Designing a minibinder against a Mor transcription activator domain-containing protein

The target is a Mor transcription activator domain-containing protein from Nostocaceae, or possibly one domain of it: MENSDISEVLPKTLKELNKLIGLDATLSLVERFGGSALYIPKSIKEGHKLSYLAYEHIELLVREFAGTFIYIPLCRAMEKSARNQQIAEKRQSGTIDALAKEFNLSRRYIWHLLKKEKDNNASEVND

The starting binder has 70 residues: QPPELSPREERYVLRSPSLAIEAYARGTATLDEVAAVRERLEAARNHSPALRRAFEELDRAYREAKRREQ

The site on the target has two parts. Its strands present a largely aromatic surface made of Ala37, Tyr39 and the run from Gly67 to Tyr71, which includes Phe69. Its neighbouring helices add Thr13, Phe65 and the charged Lys12, Glu16, Arg63 and Glu64. The binder's first helix spans both parts, while its second lies against the strands.

All structures and binding effects here are computed predictions, not measurements. Each step makes one replacement in the reference, meaning the best design so far, and only an improvement is carried forward.

Step 1, A29Y, is predicted to reduce affinity sharply compared with the starting design. Ala29 sits in a binder loop and rests against the target's Phe69. With tyrosine there, no reliable bound arrangement emerges, which suggests that the space beside the ring takes a methyl group but not another ring.

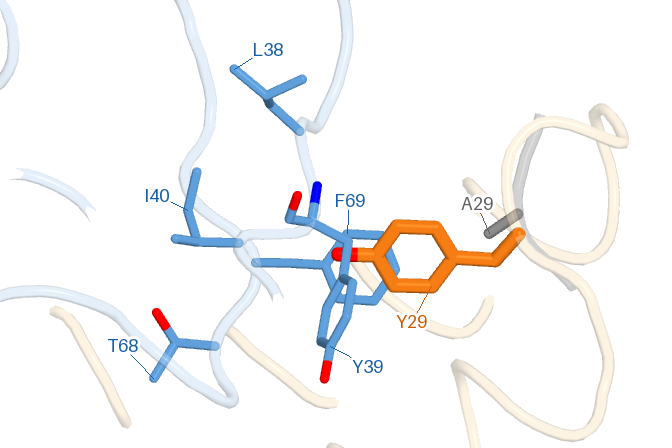
A29Y laid onto the earlier design's pose near target Tyr39, Thr68 and Phe69, with the old side chain gray, the new one orange and target residues blue. Throughout, dashed lines are the polar contacts of just the one model drawn; a bond that most other predictions lack is treated as absent in the text.

Step 2 builds A23D from the reference, and it is predicted to be much the weaker binder. Ala23, on the binder's first helix, also touches target Phe69. The variant cannot be placed with confidence, plausibly because a carboxylate gives up water against a nonpolar ring and gets little back.

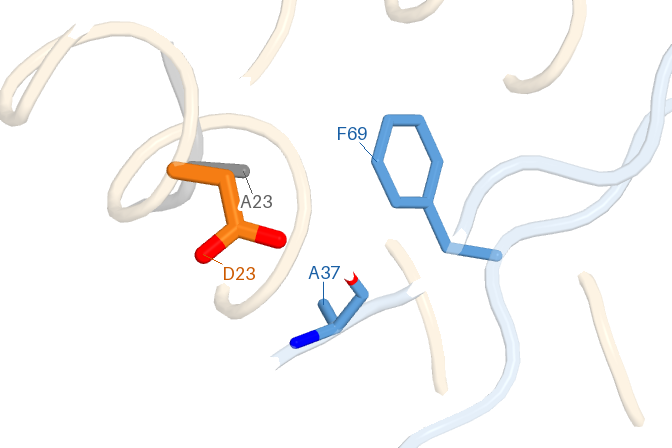
A23D overlaid on the earlier design's pose, with target Ala37 and Phe69.

If the binder takes on A36I in step 3, its predicted engagement is severely impaired. Ala36 on the second helix lies against target Tyr39, and the isoleucine version has no dependable docking. A bulky, beta-branched side chain may fit poorly where the helix comes this close.

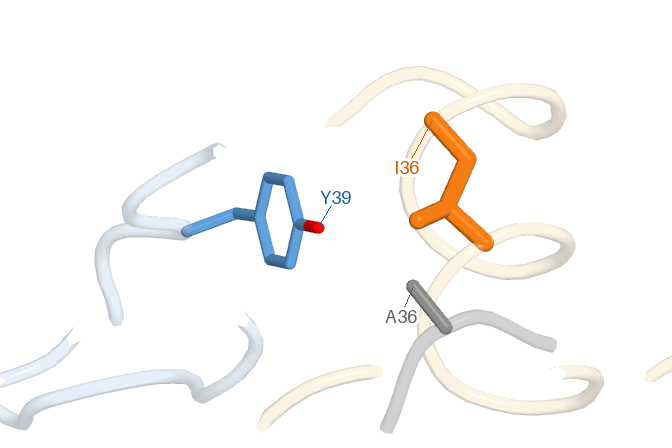
A36I beside target Tyr39.

Under Y12K, step 4, the computed affinity hardly moves, so the reference keeps its tyrosine. From the first helix, Tyr12 contacts target Thr13, Glu16, Phe65 and Ile70 and hydrogen bonds to Glu16. Lysine keeps Phe65 but turns to Glu64, making a salt bridge and a hydrogen bond to its backbone. Meanwhile the binder's Arg8 and Arg11 lose contacts with Glu16, and Arg11 escapes the like charge of target Lys12. The gains and losses appear to cancel.

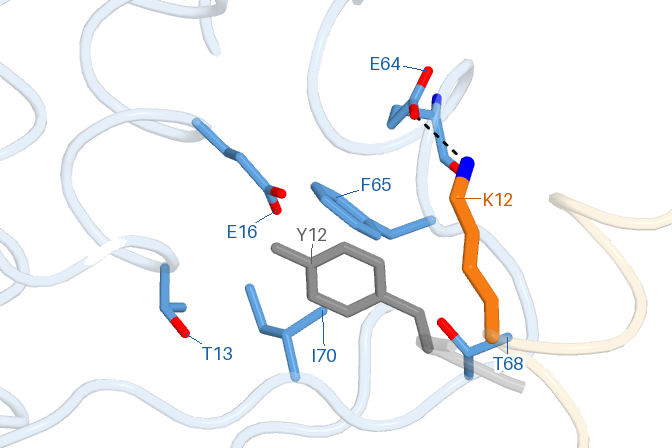
Y12K among target Thr13, Glu16, Glu64, Phe65 and Ile70.

Predicted binding, given R8E in step 5, drops steeply. Arg8 on the first helix leans on target Glu16 and forms a salt bridge with Glu64. The variant has no trustworthy pose, and repulsion from those two glutamates is the natural inference.

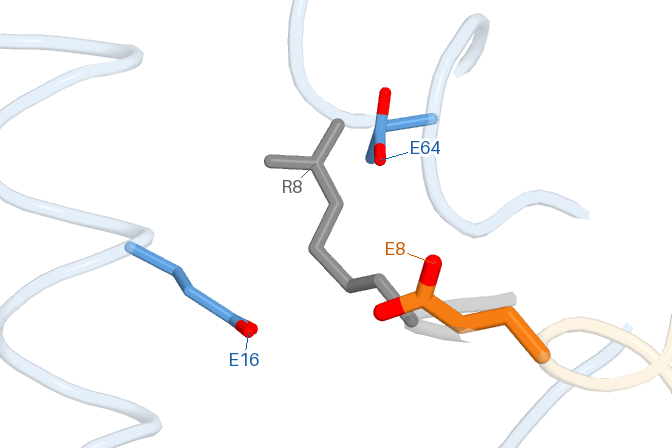
R8E with target Glu16 and Glu64.

Step 6, L19V, is predicted to cost a great deal of affinity. Leu19 reaches from the first helix to target Ala37, Phe69, Ile70 and Tyr71, whereas valine leaves the complex uncertain. Valine is also hydrophobic, but it is shorter and less comfortable in a helix, and either could matter.

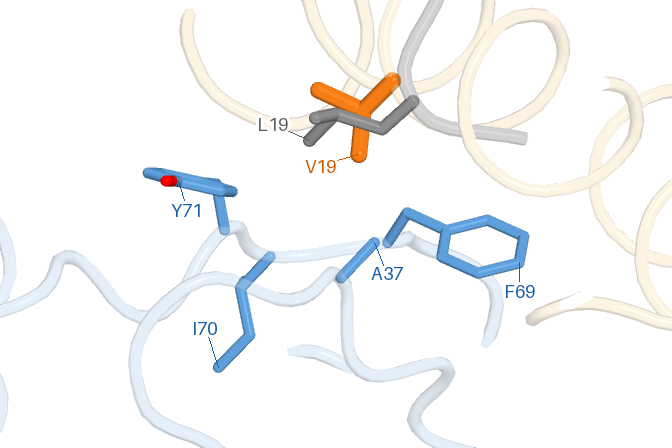
L19V with target Ala37, Phe69, Ile70 and Tyr71.

The S16W variant of step 7 is modelled as a far weaker binder than the reference. Ser16 on the first helix sits against target Thr68 and hydrogen bonds to the backbone of Phe69. Tryptophan yields no convincing complex, probably because it removes the hydroxyl and is too large to lie so near the strand.

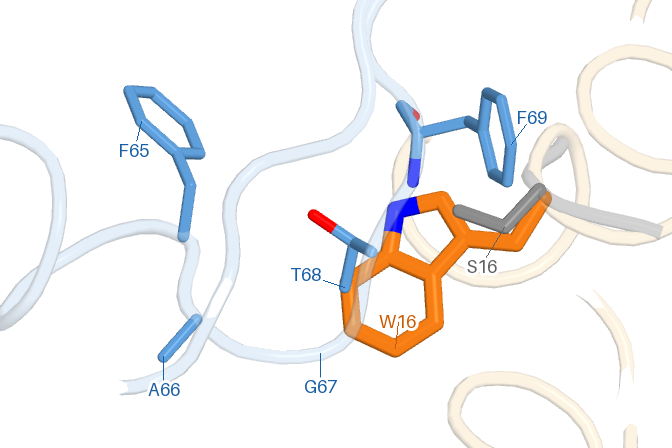
S16W laid onto the earlier design's pose, alongside target Phe65 through Phe69.

If the binder takes on R8M in step 8, its engagement is expected to be enhanced, and this variant becomes the reference. Methionine keeps the contact with target Glu16 but gives up the salt bridge to Glu64, and binder Leu19 loses touch with target Ile70. These losses do not explain the gain. Taken with R8E, the result suggests that position 8 can do without positive charge and suits a long neutral chain, while negative charge is poorly tolerated.

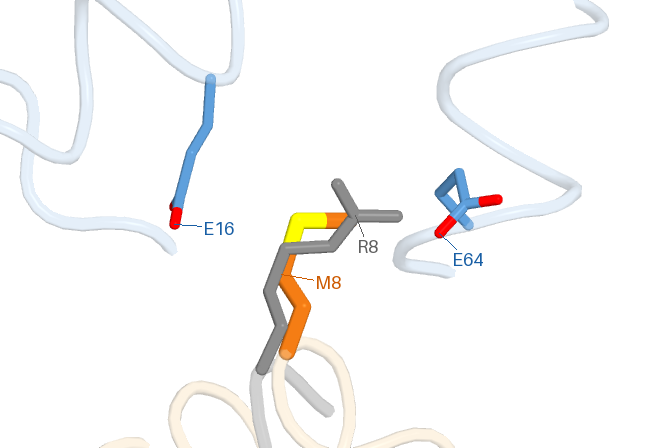
R8M with target Glu16 and Glu64.

Under V13L, step 9, the predicted affinity moves downward. Val13 on the first helix only grazes target Thr68, and leucine makes full contact with it. Binder Met8 also gains target Phe65, but binder Ser16 loses its own contact with Thr68. The added bulk may be displacing a more useful interaction.

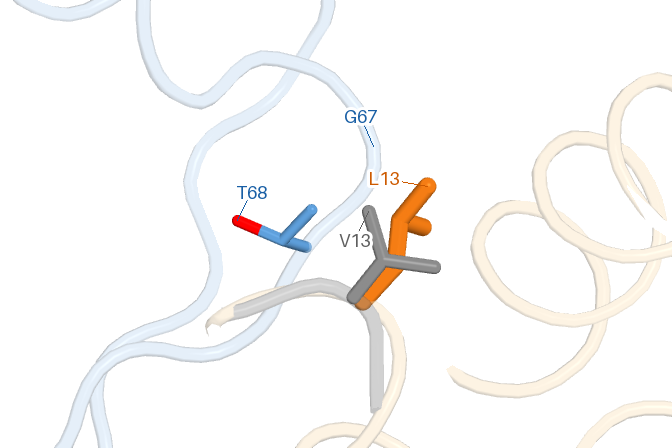
V13L near target Gly67 and Thr68.

Computed binding, given A23L in step 10, falls a long way. The contact between binder Ala23 and target Phe69 gives way to an unresolved complex. Since nonpolar leucine and charged aspartate both do badly, limited room is a simpler explanation than charge alone.

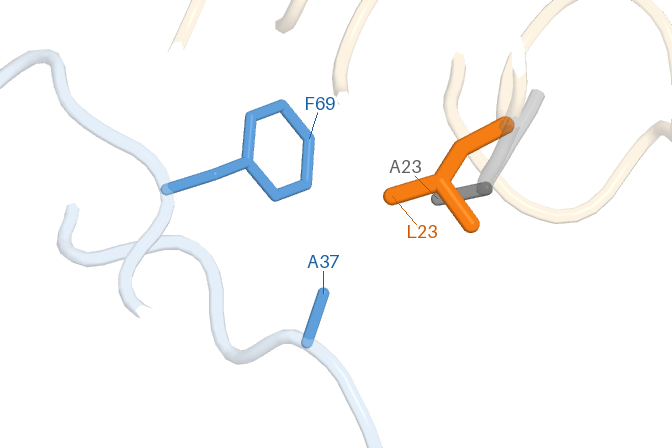
A23L with target Ala37 and Phe69.

Step 11, R40H, is predicted to reduce affinity greatly. In the reference, Arg40 on the second helix just brushes target Ala66 and Gly67, while histidine settles against Gly67. That modest change in contacts does not account for so large a loss.

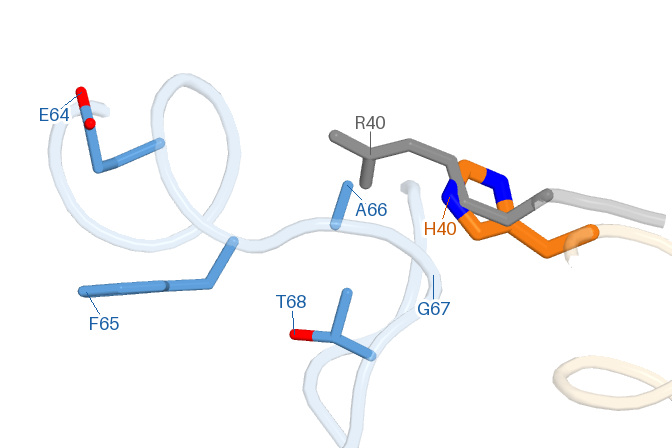
R40H alongside target Glu64 through Thr68.

Step 12 builds A20E from the reference, and it is computed to be much the weaker binder. Ala20 is another small first-helix residue against target Phe69, and glutamate leaves no well-defined binding mode. Size and charge could both be responsible.

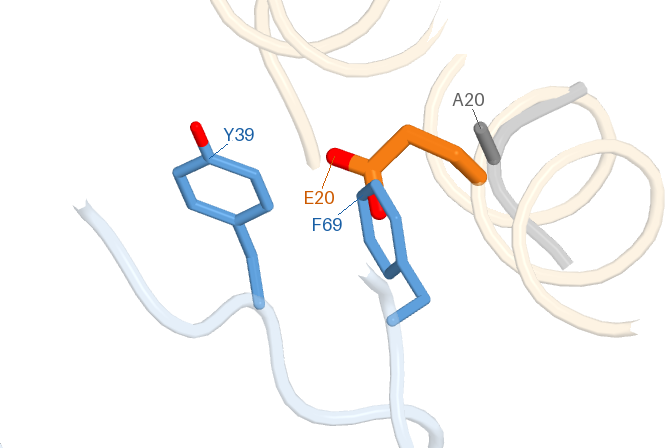
A20E overlaid on the earlier design's pose, with target Tyr39 and Phe69.

If the binder takes on R26G in step 13, its predicted engagement improves, and Gly26 joins Met8 in the reference. Neither arginine nor glycine makes a lasting contact with the target, so the interface offers no explanation. The position is late in the first helix, where glycine might ease the turn into the loop, but that is conjecture.

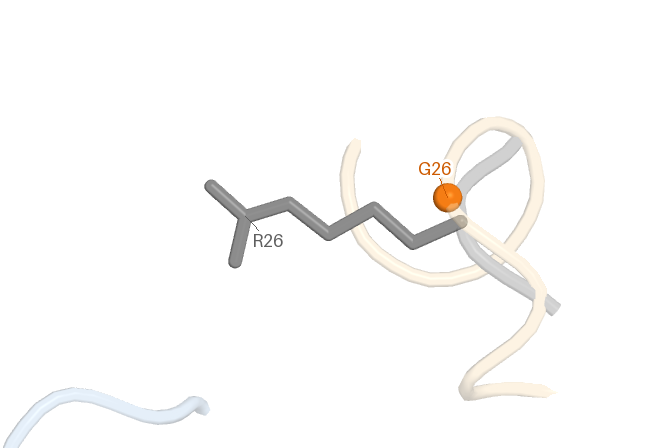
R26G, with no target residue close enough to be drawn.

Under R11Y, step 14, the modelled affinity moves sharply downward. Arg11 on the first helix lies against target Lys12, despite their like charges, and forms a salt bridge with Glu16. Tyrosine keeps only the Lys12 contact. Binder Glu9 also ceases to sit near the like charge of target Glu64, so the salt bridge seems to be worth more than relief from these repulsions.

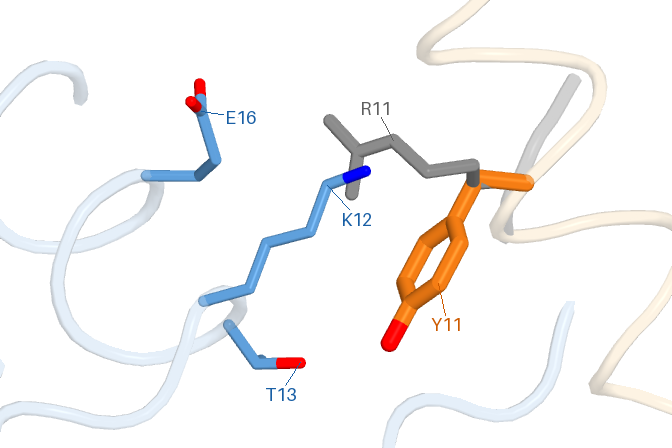
R11Y with target Lys12, Thr13 and Glu16.

Predicted binding, given Y12K on the present reference in step 15, drops heavily. Lysine again trades the tyrosine's broad contacts for pairing with target Glu64, while retaining Phe65. This time binder Met8 comes away from Glu16 and Glu64. A new hydrogen bond from binder Arg40 to the backbone of target Ala66 does not make up for it, nor does separating binder Glu9 from Glu64. A replacement that is neutral in one background can thus be costly in another. Met8 may depend on the neighbouring ring, although the backgrounds also differ at position 26.

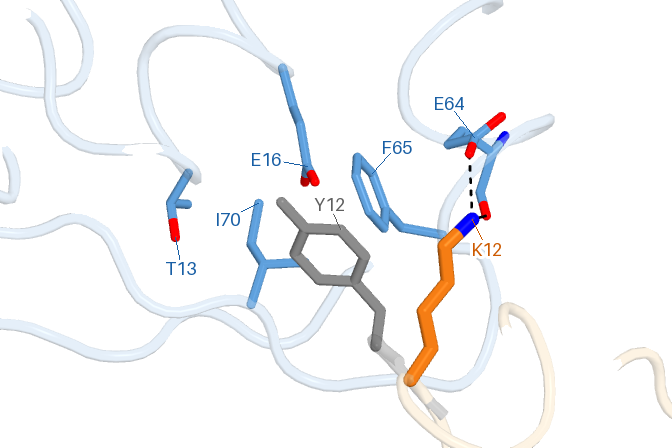
Y12K with target Thr13, Glu16, Glu64, Phe65 and Ile70.

Step 16, E33L, is predicted to lower affinity by a wide margin. Glu33 on the second helix lies against target Tyr39 and Phe69. Leucine might seem a natural partner for those rings, yet it produces no reliable pose. Perhaps glutamate offers its methylenes to the rings while keeping its charged tip in water.

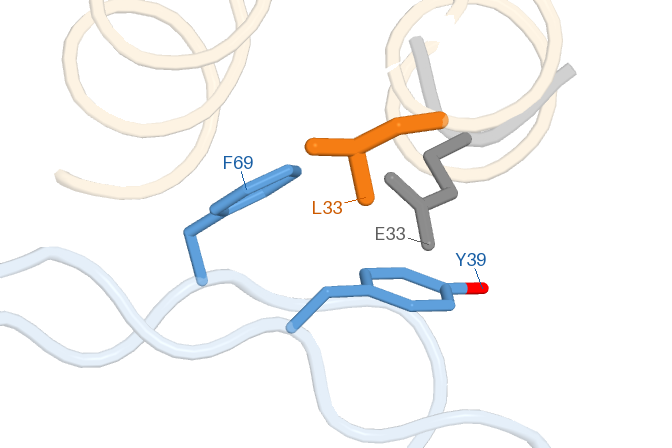
E33L laid onto the earlier design's pose, with target Tyr39 and Phe69.

The E9Q variant of step 17 is predicted to be the stronger binder, and it becomes the reference. Glu9 on the first helix puts a negative charge near target Glu64, whereas glutamine only skims Arg63 and Glu64. The side chains are nearly the same shape, so the benefit probably comes from removing repulsion.

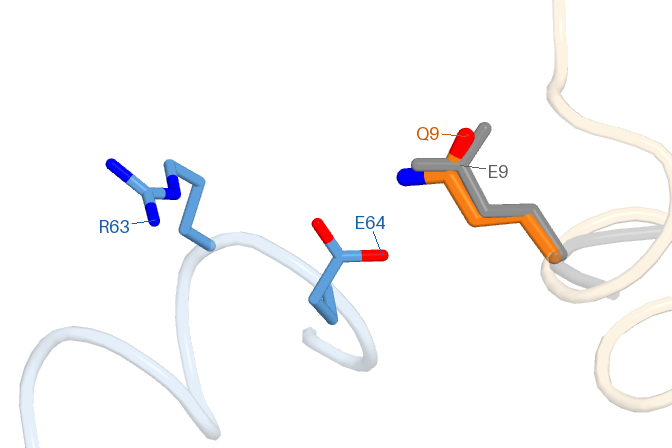
E9Q near target Arg63 and Glu64.

If the binder takes on V37K in step 18, its engagement is expected to be badly impaired. Val37 on the second helix contacts target Phe69, and the lysine variant finds no clear placement. A long, charged side chain presumably disrupts the nonpolar enclosure around the ring.

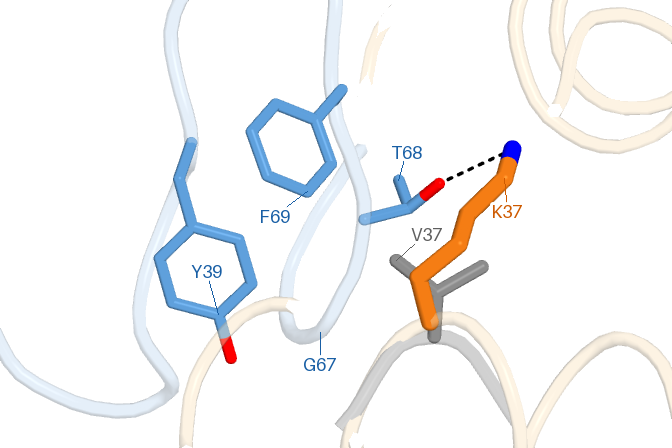
V37K with target Tyr39, Gly67, Thr68 and Phe69.

Under A36I, applied to the current reference in step 19, the computed affinity moves downward. Here isoleucine does dock against target Tyr39, as alanine does, but binder Glu33 loses its contact with target Phe69. The larger residue may prop the second helix away, which would also fit the heavier loss in step 3.

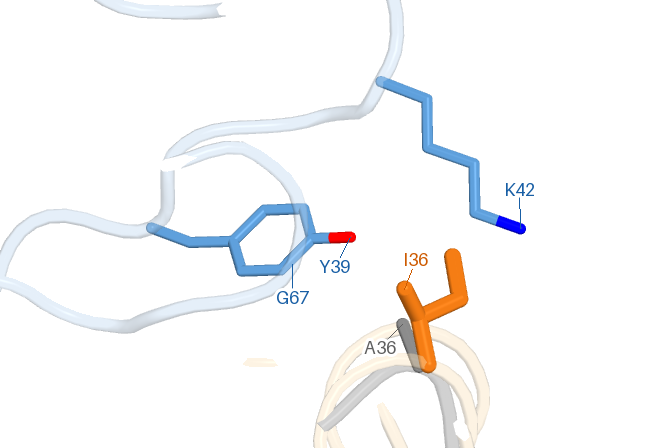
A36I with target Tyr39, Lys42 and Gly67.

The best design overall carries R8M, E9Q and R26G. It has a confidently modelled interface and is predicted to bind far better than the start: QPPELSPMQERYVLRSPSLAIEAYAGGTATLDEVAAVRERLEAARNHSPALRRAFEELDRAYREAKRREQ

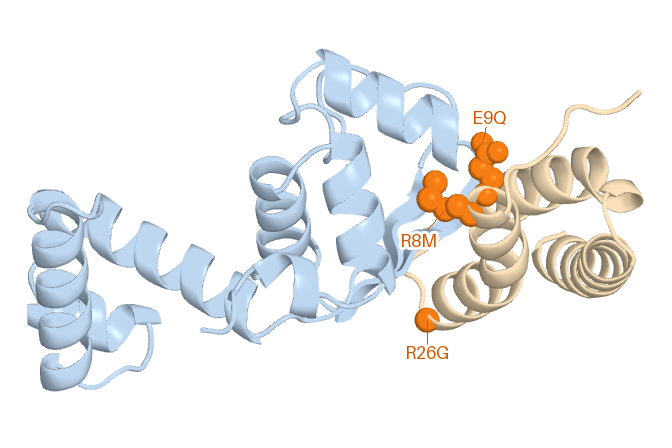
The whole final complex, with the target pale blue, the binder pale orange and the side chains that differ from the start as orange spheres.

On the target's strands, the predictions favor a close fit around Phe69 and Tyr39. That means small side chains at binder positions 20, 23, 29 and 36, the reach of leucine at 19, a compact nonpolar residue at 37, and serine at 16 to hydrogen bond with the target backbone. Glu33 and Arg40 are also preferred over the alternatives tried, for less obvious reasons. Binder Glu39 forms a salt bridge with target Lys42 in the final model, though no step tests it.

On the target's helices, the predictions favor binder Tyr12 for broad contact and a hydrogen bond to target Glu16, and binder Arg11 for a salt bridge to the same residue. Near target Glu64 they favor neutral side chains, methionine at 8 and glutamine at 9, and away from the interface they prefer glycine at 26. They weigh against acidic residues facing Glu16 and Glu64, added bulk beside Thr68 or Tyr39, and new bulk or charge around Phe69.